# A nanobody against a Piscirickettsia PilZ domain-containing protein

The nanobody covers a largely hydrophobic surface of this Piscirickettsia PilZ domain-containing protein. Strands bearing a tryptophan lie between two loops, one rich in aromatic and aliphatic side chains, the other presenting a methionine and a phenylalanine flanked by acidic residues.

Target sequence: MGVLATVGASMRVRLCYTTTVDLAAAYLPFIQQGALFVATTDVLPMGTELELKLQLPDQSMTVVFGRVVWRVPVVTEMFDHIGVGVQLIGSAGIKIAQKIKNLLDEKQQ

Starting nanobody: QLQLVESGGGLVQAGGSMRLSCAASRNTIIMRAGWHRQAPGKQRELVAKIFSVKTSYADSVKGRFTISRDNTKNTVYLQMNSLKVEDTAVYYCAASTYESSDLYWGQGTQVTVSS

Modelled complex:
């Protein structure tokens, strides 16, 4: 709740995580370099690169590139949302993954 | 072939506790996982599921059962507390991996709760 995903004309997606609970629910630490699950009905093939505009719970805004590395194409009893796992890539991806880890550690109460 | 291996089942008295474990047979990353159960004469039902830190439970087990995962051991657990005779069933682990969105199933482990 509070996650907004959009796909623009240049493969851009805006993701808003206003709480650490919402961020934690989307964050996939077990994917190399970290990933975010993006709920979407758009068909995004494996390997698609996206520009992610992120608003994080500390109110910061940043842009990072990601790559689709995992897909959930149908709703099942085991998973409530269709969408994709988007791996954070590049040097900016490494920095943002570390920031996300810090936010989730510092804000856990 | 990837196999899921359940362990931890057995006989327990009502009010007792038991922990089930589920591990992949080879080095792979479990992406999403859940526990299902099937009592005699009943349909298989989802008991608990986990994706990242997000968990969900059937109403019949909320507050008594906890699903968790250990990413370093690539293992998923079901902690069952305050067990009731109604919890008697074969418990199945189900999971999908990083390499495939297909759902893989374990062979099941019997949990028997005696009064």
């Amino acid at each position: 709740m509070g996650v907004l995903a959009t796909v623009g004309a240049s493969m851009r997606v805006r993701l808003c995580y206003t709480t650490t609970v919402d961020l934690a629910a989307a964050y996939l630490p077990f994917i190399q370099q970290g990933a975010l699950f993006v709920a979407t009905t758009d068909v995004l093939p494996m390997g698609t690169e996206l520009e992610l505009k992120l608003q994080l719970p500390d109110q910061s805004m940043t842009v990072v590139f990601g790559r689709v590395v995992w897909r959930v194409p149908v709703v099942t009893e085991m998973f409530d949302h269709i969408g994709v796992g988007v791996q954070l890539i590049g040097s900016a991806g490494i920095k943002i993954a570390q920031k996300i880890k810090n936010l989730l550690d510092e804000k856990q109460q | 072939q990837l196999q899921l291996v359940e362990s931890g089942g057995g006989l327990v008295q009502a009010g007792g506790s038991m922990r089930l474990s589920c591990a992949a047979s080879r080095n792979t990353i479990i992406m999403r996982a859940g526990w299902h159960r099937q009592a005699p004469g009943k349909q298989r039902e989802l008991v608990a599921k986990i994706f990242s830190v997000k968990t969900s439970y059937a109403d019949s087990v909320k507050g008594r059962f906890t699903i968790s995962r250990d990413n370093t051991k690539n293992t998923v657990y079901l902690q069952m507390n305050s067990l009731k005779v109604e919890d008697t069933a074969v418990y199945y682990c189900a999971a999908s991996t990083y390499e495939s969105s297909d759902l893989y199933w374990g062979q099941g482990t019997q949990v028997t709760v005696s009064s």

Numbering is sequential along each chain and follows no antibody scheme. Every structure here, and every gain, loss or tie, is computed rather than measured. Each variant is made from the baseline, the best design so far.

## G34P and Y98R

Binder G34, in CDR1, grazes target M78, while Y98, in CDR3, rests against target I31 and V69. For G34P with Y98R, the predicted binding verdict is unfavorable. The variant has no reliable placement on the target. Proline may distort the backbone, but the two effects cannot be separated.

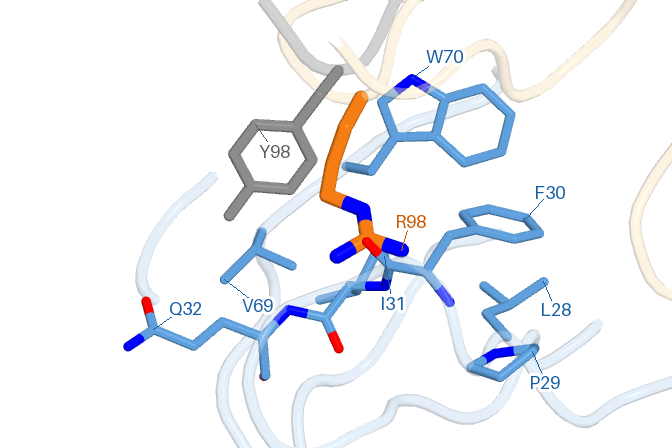
Y98R laid onto the earlier pose, with the old side chain gray, the new one orange and target residues, including I31 and V69, blue. In every panel, a dashed line is a polar contact in that particular model; the description keeps to bonds found in a majority of the models.

## F51M

Binder F51, in CDR2, sits among target L28, F37, W70 and F79. If it becomes methionine, binding is predicted to be better, and F51M enters the baseline. M51 keeps all those partners except F79. Binder R32 gains a salt bridge to target D80, plus packing and a backbone hydrogen bond with M78, while binder S52 loses its bond to target A24. A flexible side chain may let R32 settle against the acidic loop.

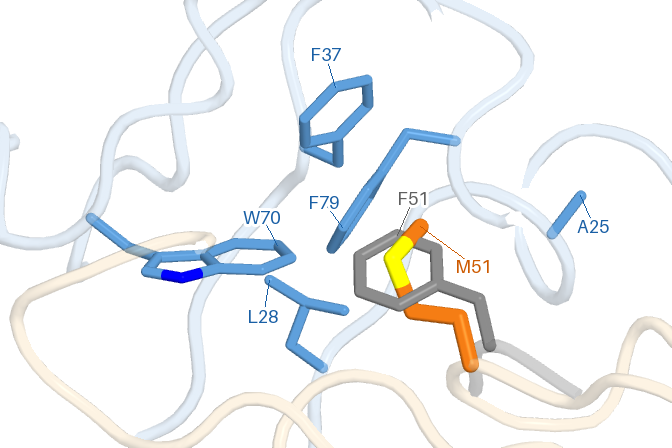
F51M among target L28, F37, W70 and F79.

## M31L and Y98V

Binder M31, in CDR1, contacts target F30, I31 and W70, and binder Y98 covers target I31 and V69. The M31L, Y98V variant is modelled as engaging far less strongly than the baseline. Leucine loses F30, valine only skims the surface, and binder R32 loses its salt bridge. Branched leucine may lack methionine's reach, though either change could be responsible.

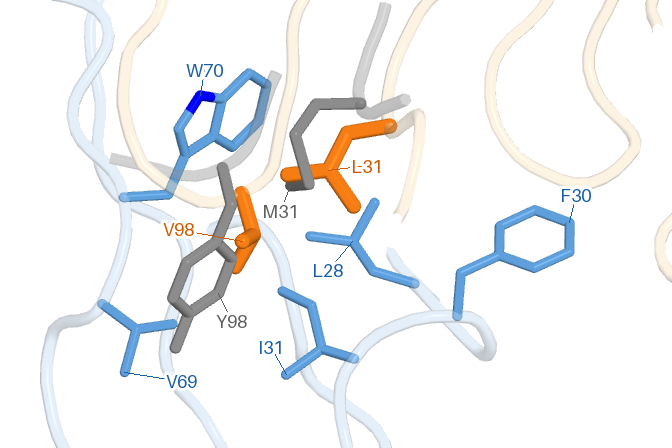
M31L and Y98V beside target F30, I31, V69 and W70.

## I29L

Binder I29, in CDR1, leans on target F30. For I29L, the computed verdict on binding is unfavorable. Leucine keeps F30 and also reaches target I31, so the contacts do not explain the loss.

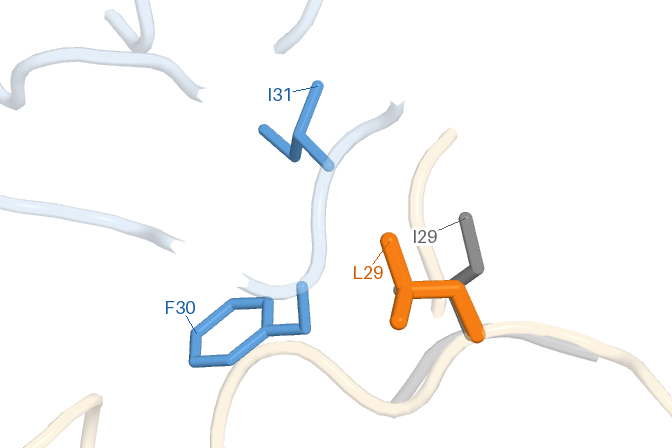
I29L beside target F30 and I31.

## Y98S

Y98S removes the binder ring that lies against target I31 and V69. With this change, binding is expected to be comparable, and the baseline keeps tyrosine. Serine just brushes V69. Binder S100 loses its backbone hydrogen bond to target W70 and binder S101 leaves target V72, while binder R32 and L103 pick up target W70 and F79, respectively. The ring appears dispensable, perhaps because these shifts offset one another.

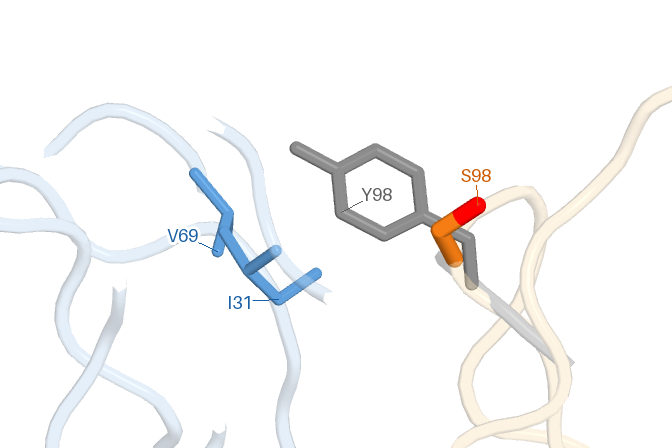
Y98S near target I31 and V69.

## G34M and S52F

Binder G34 lies at the edge of target M78, and S52, in CDR2, hydrogen-bonds to the backbone of target Y27. The G34M, S52F variant is predicted to engage much less strongly than the baseline. No dependable pose emerges. Both changes add bulk and phenylalanine removes a hydroxyl, so crowding and a lost hydrogen bond are both plausible.

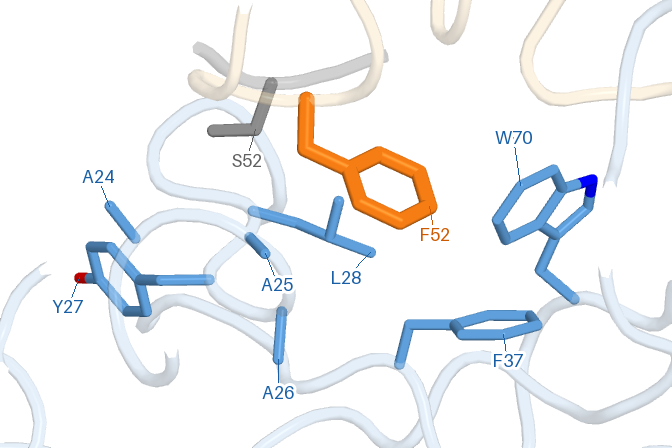
S52F with target A24, Y27 and L28.

## G34V and S100M

Binder G34 makes glancing contact with target M78, and the backbone of S100, in CDR3, bonds to target W70. For G34V with S100M, the predicted binding verdict is strongly unfavorable. The complex is too uncertain to read contacts from. Valine may not fit where glycine does, but S100M could also contribute.

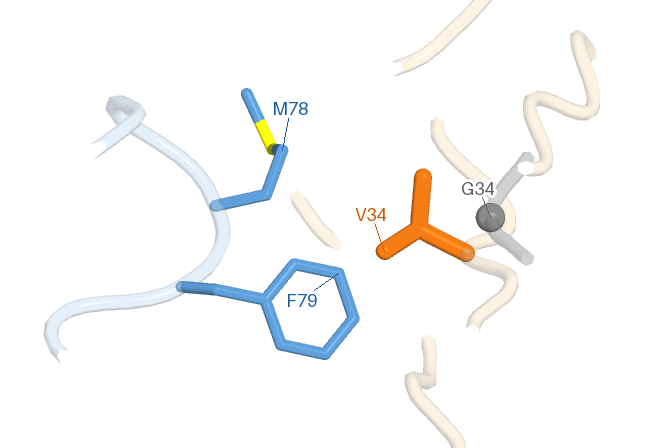
G34V near target M78 and F79.

## Y98D

Y98D puts a carboxylate where the binder's tyrosine meets target I31 and V69. If it is made, binding is expected to be far better, and D98 joins M51 in the baseline. Aspartate only grazes target I31, V69 and W70, and binder M51 loses target L28, so the contacts do not account for the gain. A well-solvated side chain may suit this position.

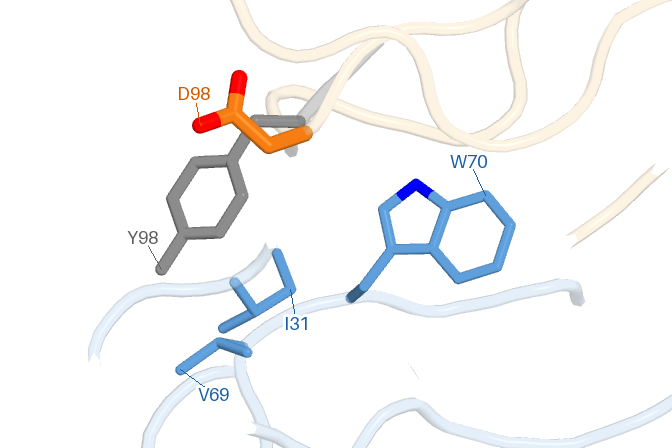
Y98D beside target I31, V69 and W70.

## R32K and G34A

Binder R32, in CDR1, lies along target M78 and F79, bonds to the M78 backbone and pairs with D80; binder G34 brushes M78. The R32K, G34A variant is computed to engage far less strongly than the baseline. It cannot be placed with confidence. Lysine keeps the charge but lacks arginine's broad hydrogen-bonding group, and even a methyl may crowd position 34.

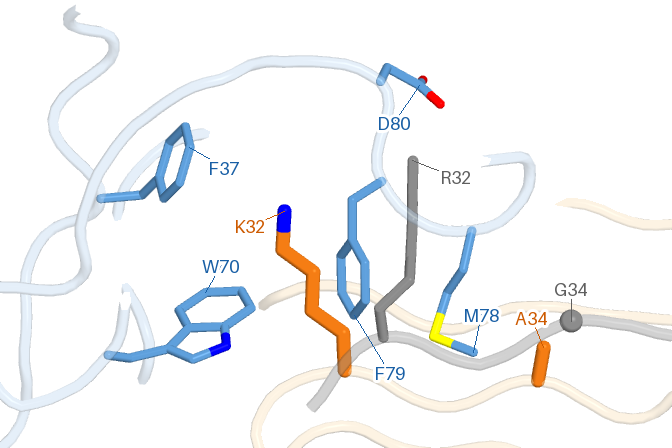
R32K and G34A with target M78, F79 and D80.

## I29M and M31I

Binder I29 and M31 share target F30, with M31 also reaching target I31 and W70. Looking at I29M with M31I, the modelled binding verdict is unfavorable. M29 retains F30, but the new isoleucine loses target I31. Binder S101 gains contact with target W70 and a bond to the R71 backbone, apparently without compensating. Shorter reach at binder position 31 is again a possible cause.

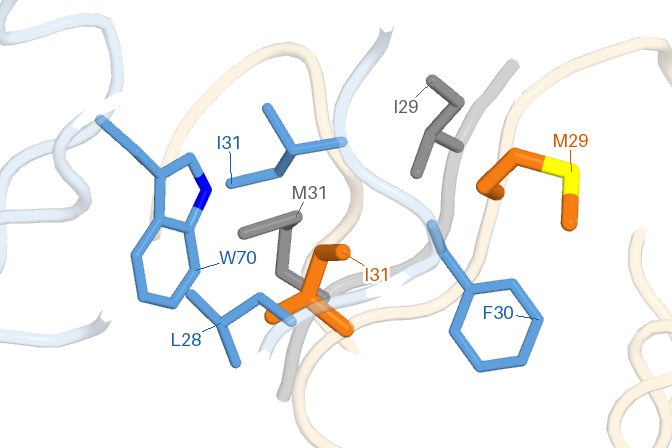
I29M and M31I beside target F30, I31 and W70.

## S101R

Binder S101, in CDR3, nestles against target V72 and F79. If it becomes arginine, binding is predicted to be much poorer. R101 meets target P73 instead, and the binder loses both the R32 salt bridge and the S100 backbone bond. The long side chain probably cannot fit the serine's space and disturbs its neighbors.

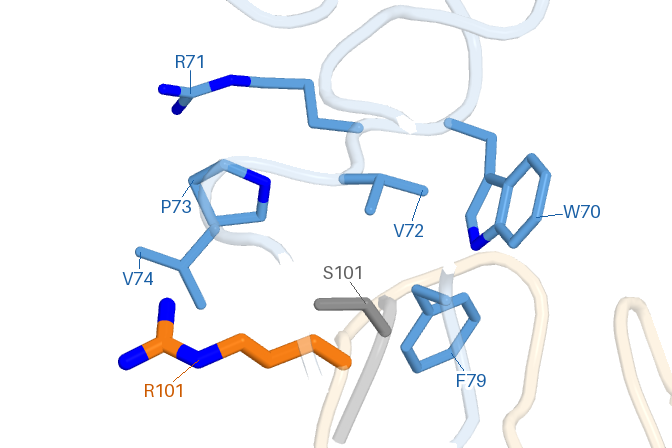
S101R with target V72, P73 and F79.

## S101D

S101D gives the same binder position, against target V72 and F79, a short acidic side chain. This variant is predicted to engage far more weakly than the baseline. Its pose is uncertain. Since both charges fare badly, the site likely prefers something small and neutral.

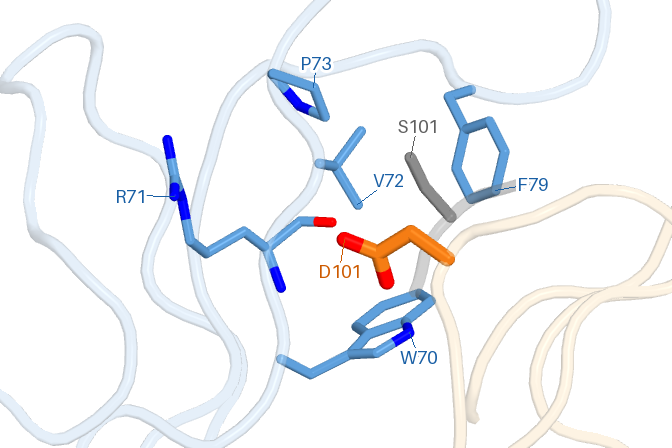
S101D laid onto the earlier pose, near target V72 and F79.

## T97F

Binder T97, in CDR3, hydrogen-bonds through its backbone to target W70. For T97F, the computed binding verdict is strongly unfavorable. There is no trustworthy pose to inspect. Although the bond uses the main chain, a bulky ring could alter the loop shape that presents it.

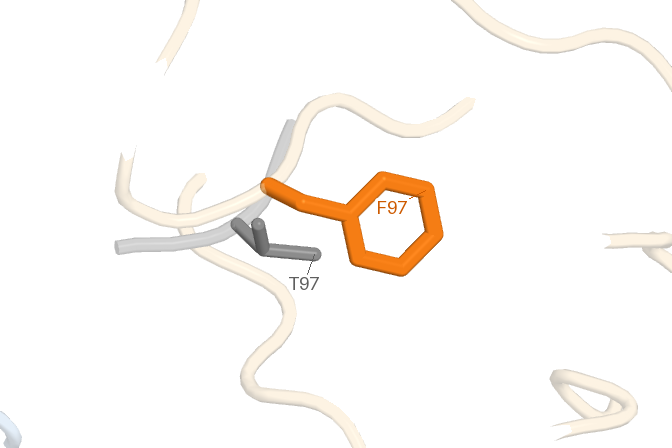
T97F, with no target residue close enough to be drawn.

## M31I and M51F

Binder M31 spans target F30, I31 and W70, while binder M51 contacts target F37 and W70. With M31I and the reversion M51F, binding is expected to be far poorer. The isoleucine misses target I31, and phenylalanine regains target L28 and F79. Binder R32 gains target W70 but loses D80, binder S100 loses its bond, and binder S101 leaves target V72. This fits the idea that F51 hinders the salt bridge, though M31I may share the blame.

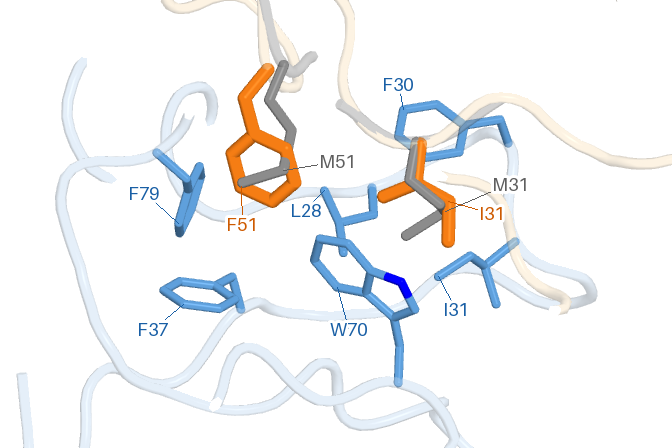
M31I and M51F among target L28, F30, I31, F37, W70 and F79.

## S96A and D98R

In CDR3, binder S96 lightly contacts target W70 and F79, and binder D98 skims target I31, V69 and W70. The S96A, D98R variant is modelled as engaging more strongly than the baseline, and both changes carry forward. Alanine keeps the same faint contacts, arginine lies against target V69, and binder M51 recovers target L28. Arginine may offer packing while keeping its charge in solvent, but neither change can be credited alone.

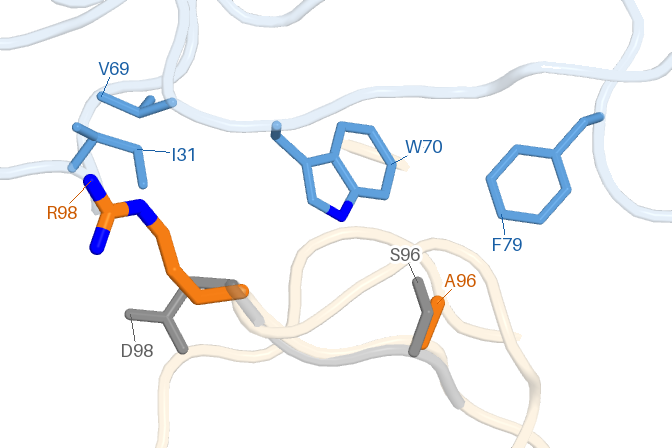
S96A and D98R with target I31, V69, W70 and F79.

## S100F and S101V

Binder S100 makes its backbone bond to target W70, and binder S101 sits against target V72 and F79. For S100F with S101V, the predicted binding verdict is strongly unfavorable. Neither new residue holds a consistent contact. Binder A96 closes on target F79, while binder I29 loses target I31. The larger side chains probably displace this stretch of CDR3.

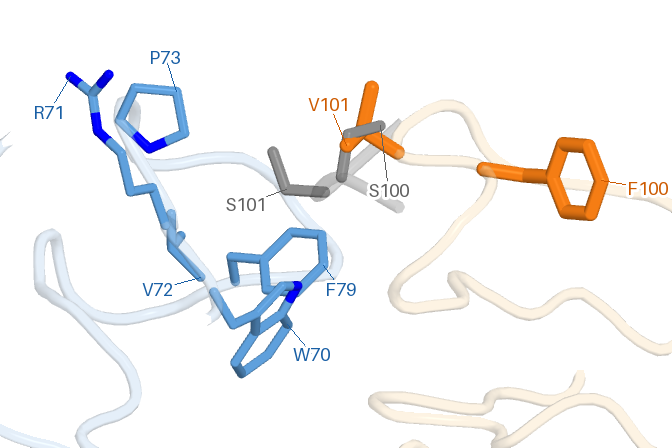
S100F and S101V near target W70, V72 and F79.

## What this target wants from a binder

The best design carries F51M, S96A and Y98R relative to the start. It is predicted to bind far better than the starting nanobody, and its interface is modelled with confidence.

Final sequence: QLQLVESGGGLVQAGGSMRLSCAASRNTIIMRAGWHRQAPGKQRELVAKIMSVKTSYADSVKGRFTISRDNTKNTVYLQMNSLKVEDTAVYYCAAATRESSDLYWGQGTQVTVSS

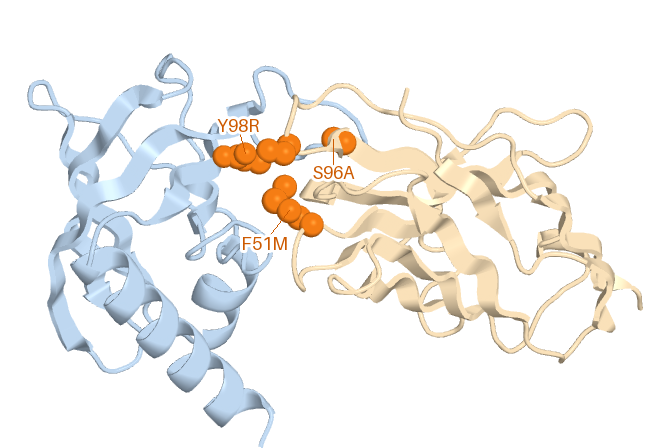
The final complex, with the target pale blue, the binder pale orange and side chains that differ from the start as orange spheres.

On the hydrophobic patch, the predictions favor binder I29 and M31 against target F30 and I31, and flexible M51 against target L28, F37 and W70. At the acidic loop, they favor binder R32, which joins K49 in pairing with target D80. Binder H36, L46 and L103 support contacts around target E77 and M78, although these three and K49 are never varied.

The favored design also bonds binder S52 to the target Y27 backbone and the binder T97 and S100 backbones to target W70, with small, neutral S101 alongside. Binder position 98 accommodates either charge and needs no aromatic ring.

The predictions disfavor leucine at binder position 29, phenylalanine at 97 and charge at 101. They also lean against branching at 31, bulk at 52 or 100, and replacing R32 or G34, though that evidence comes only from paired changes.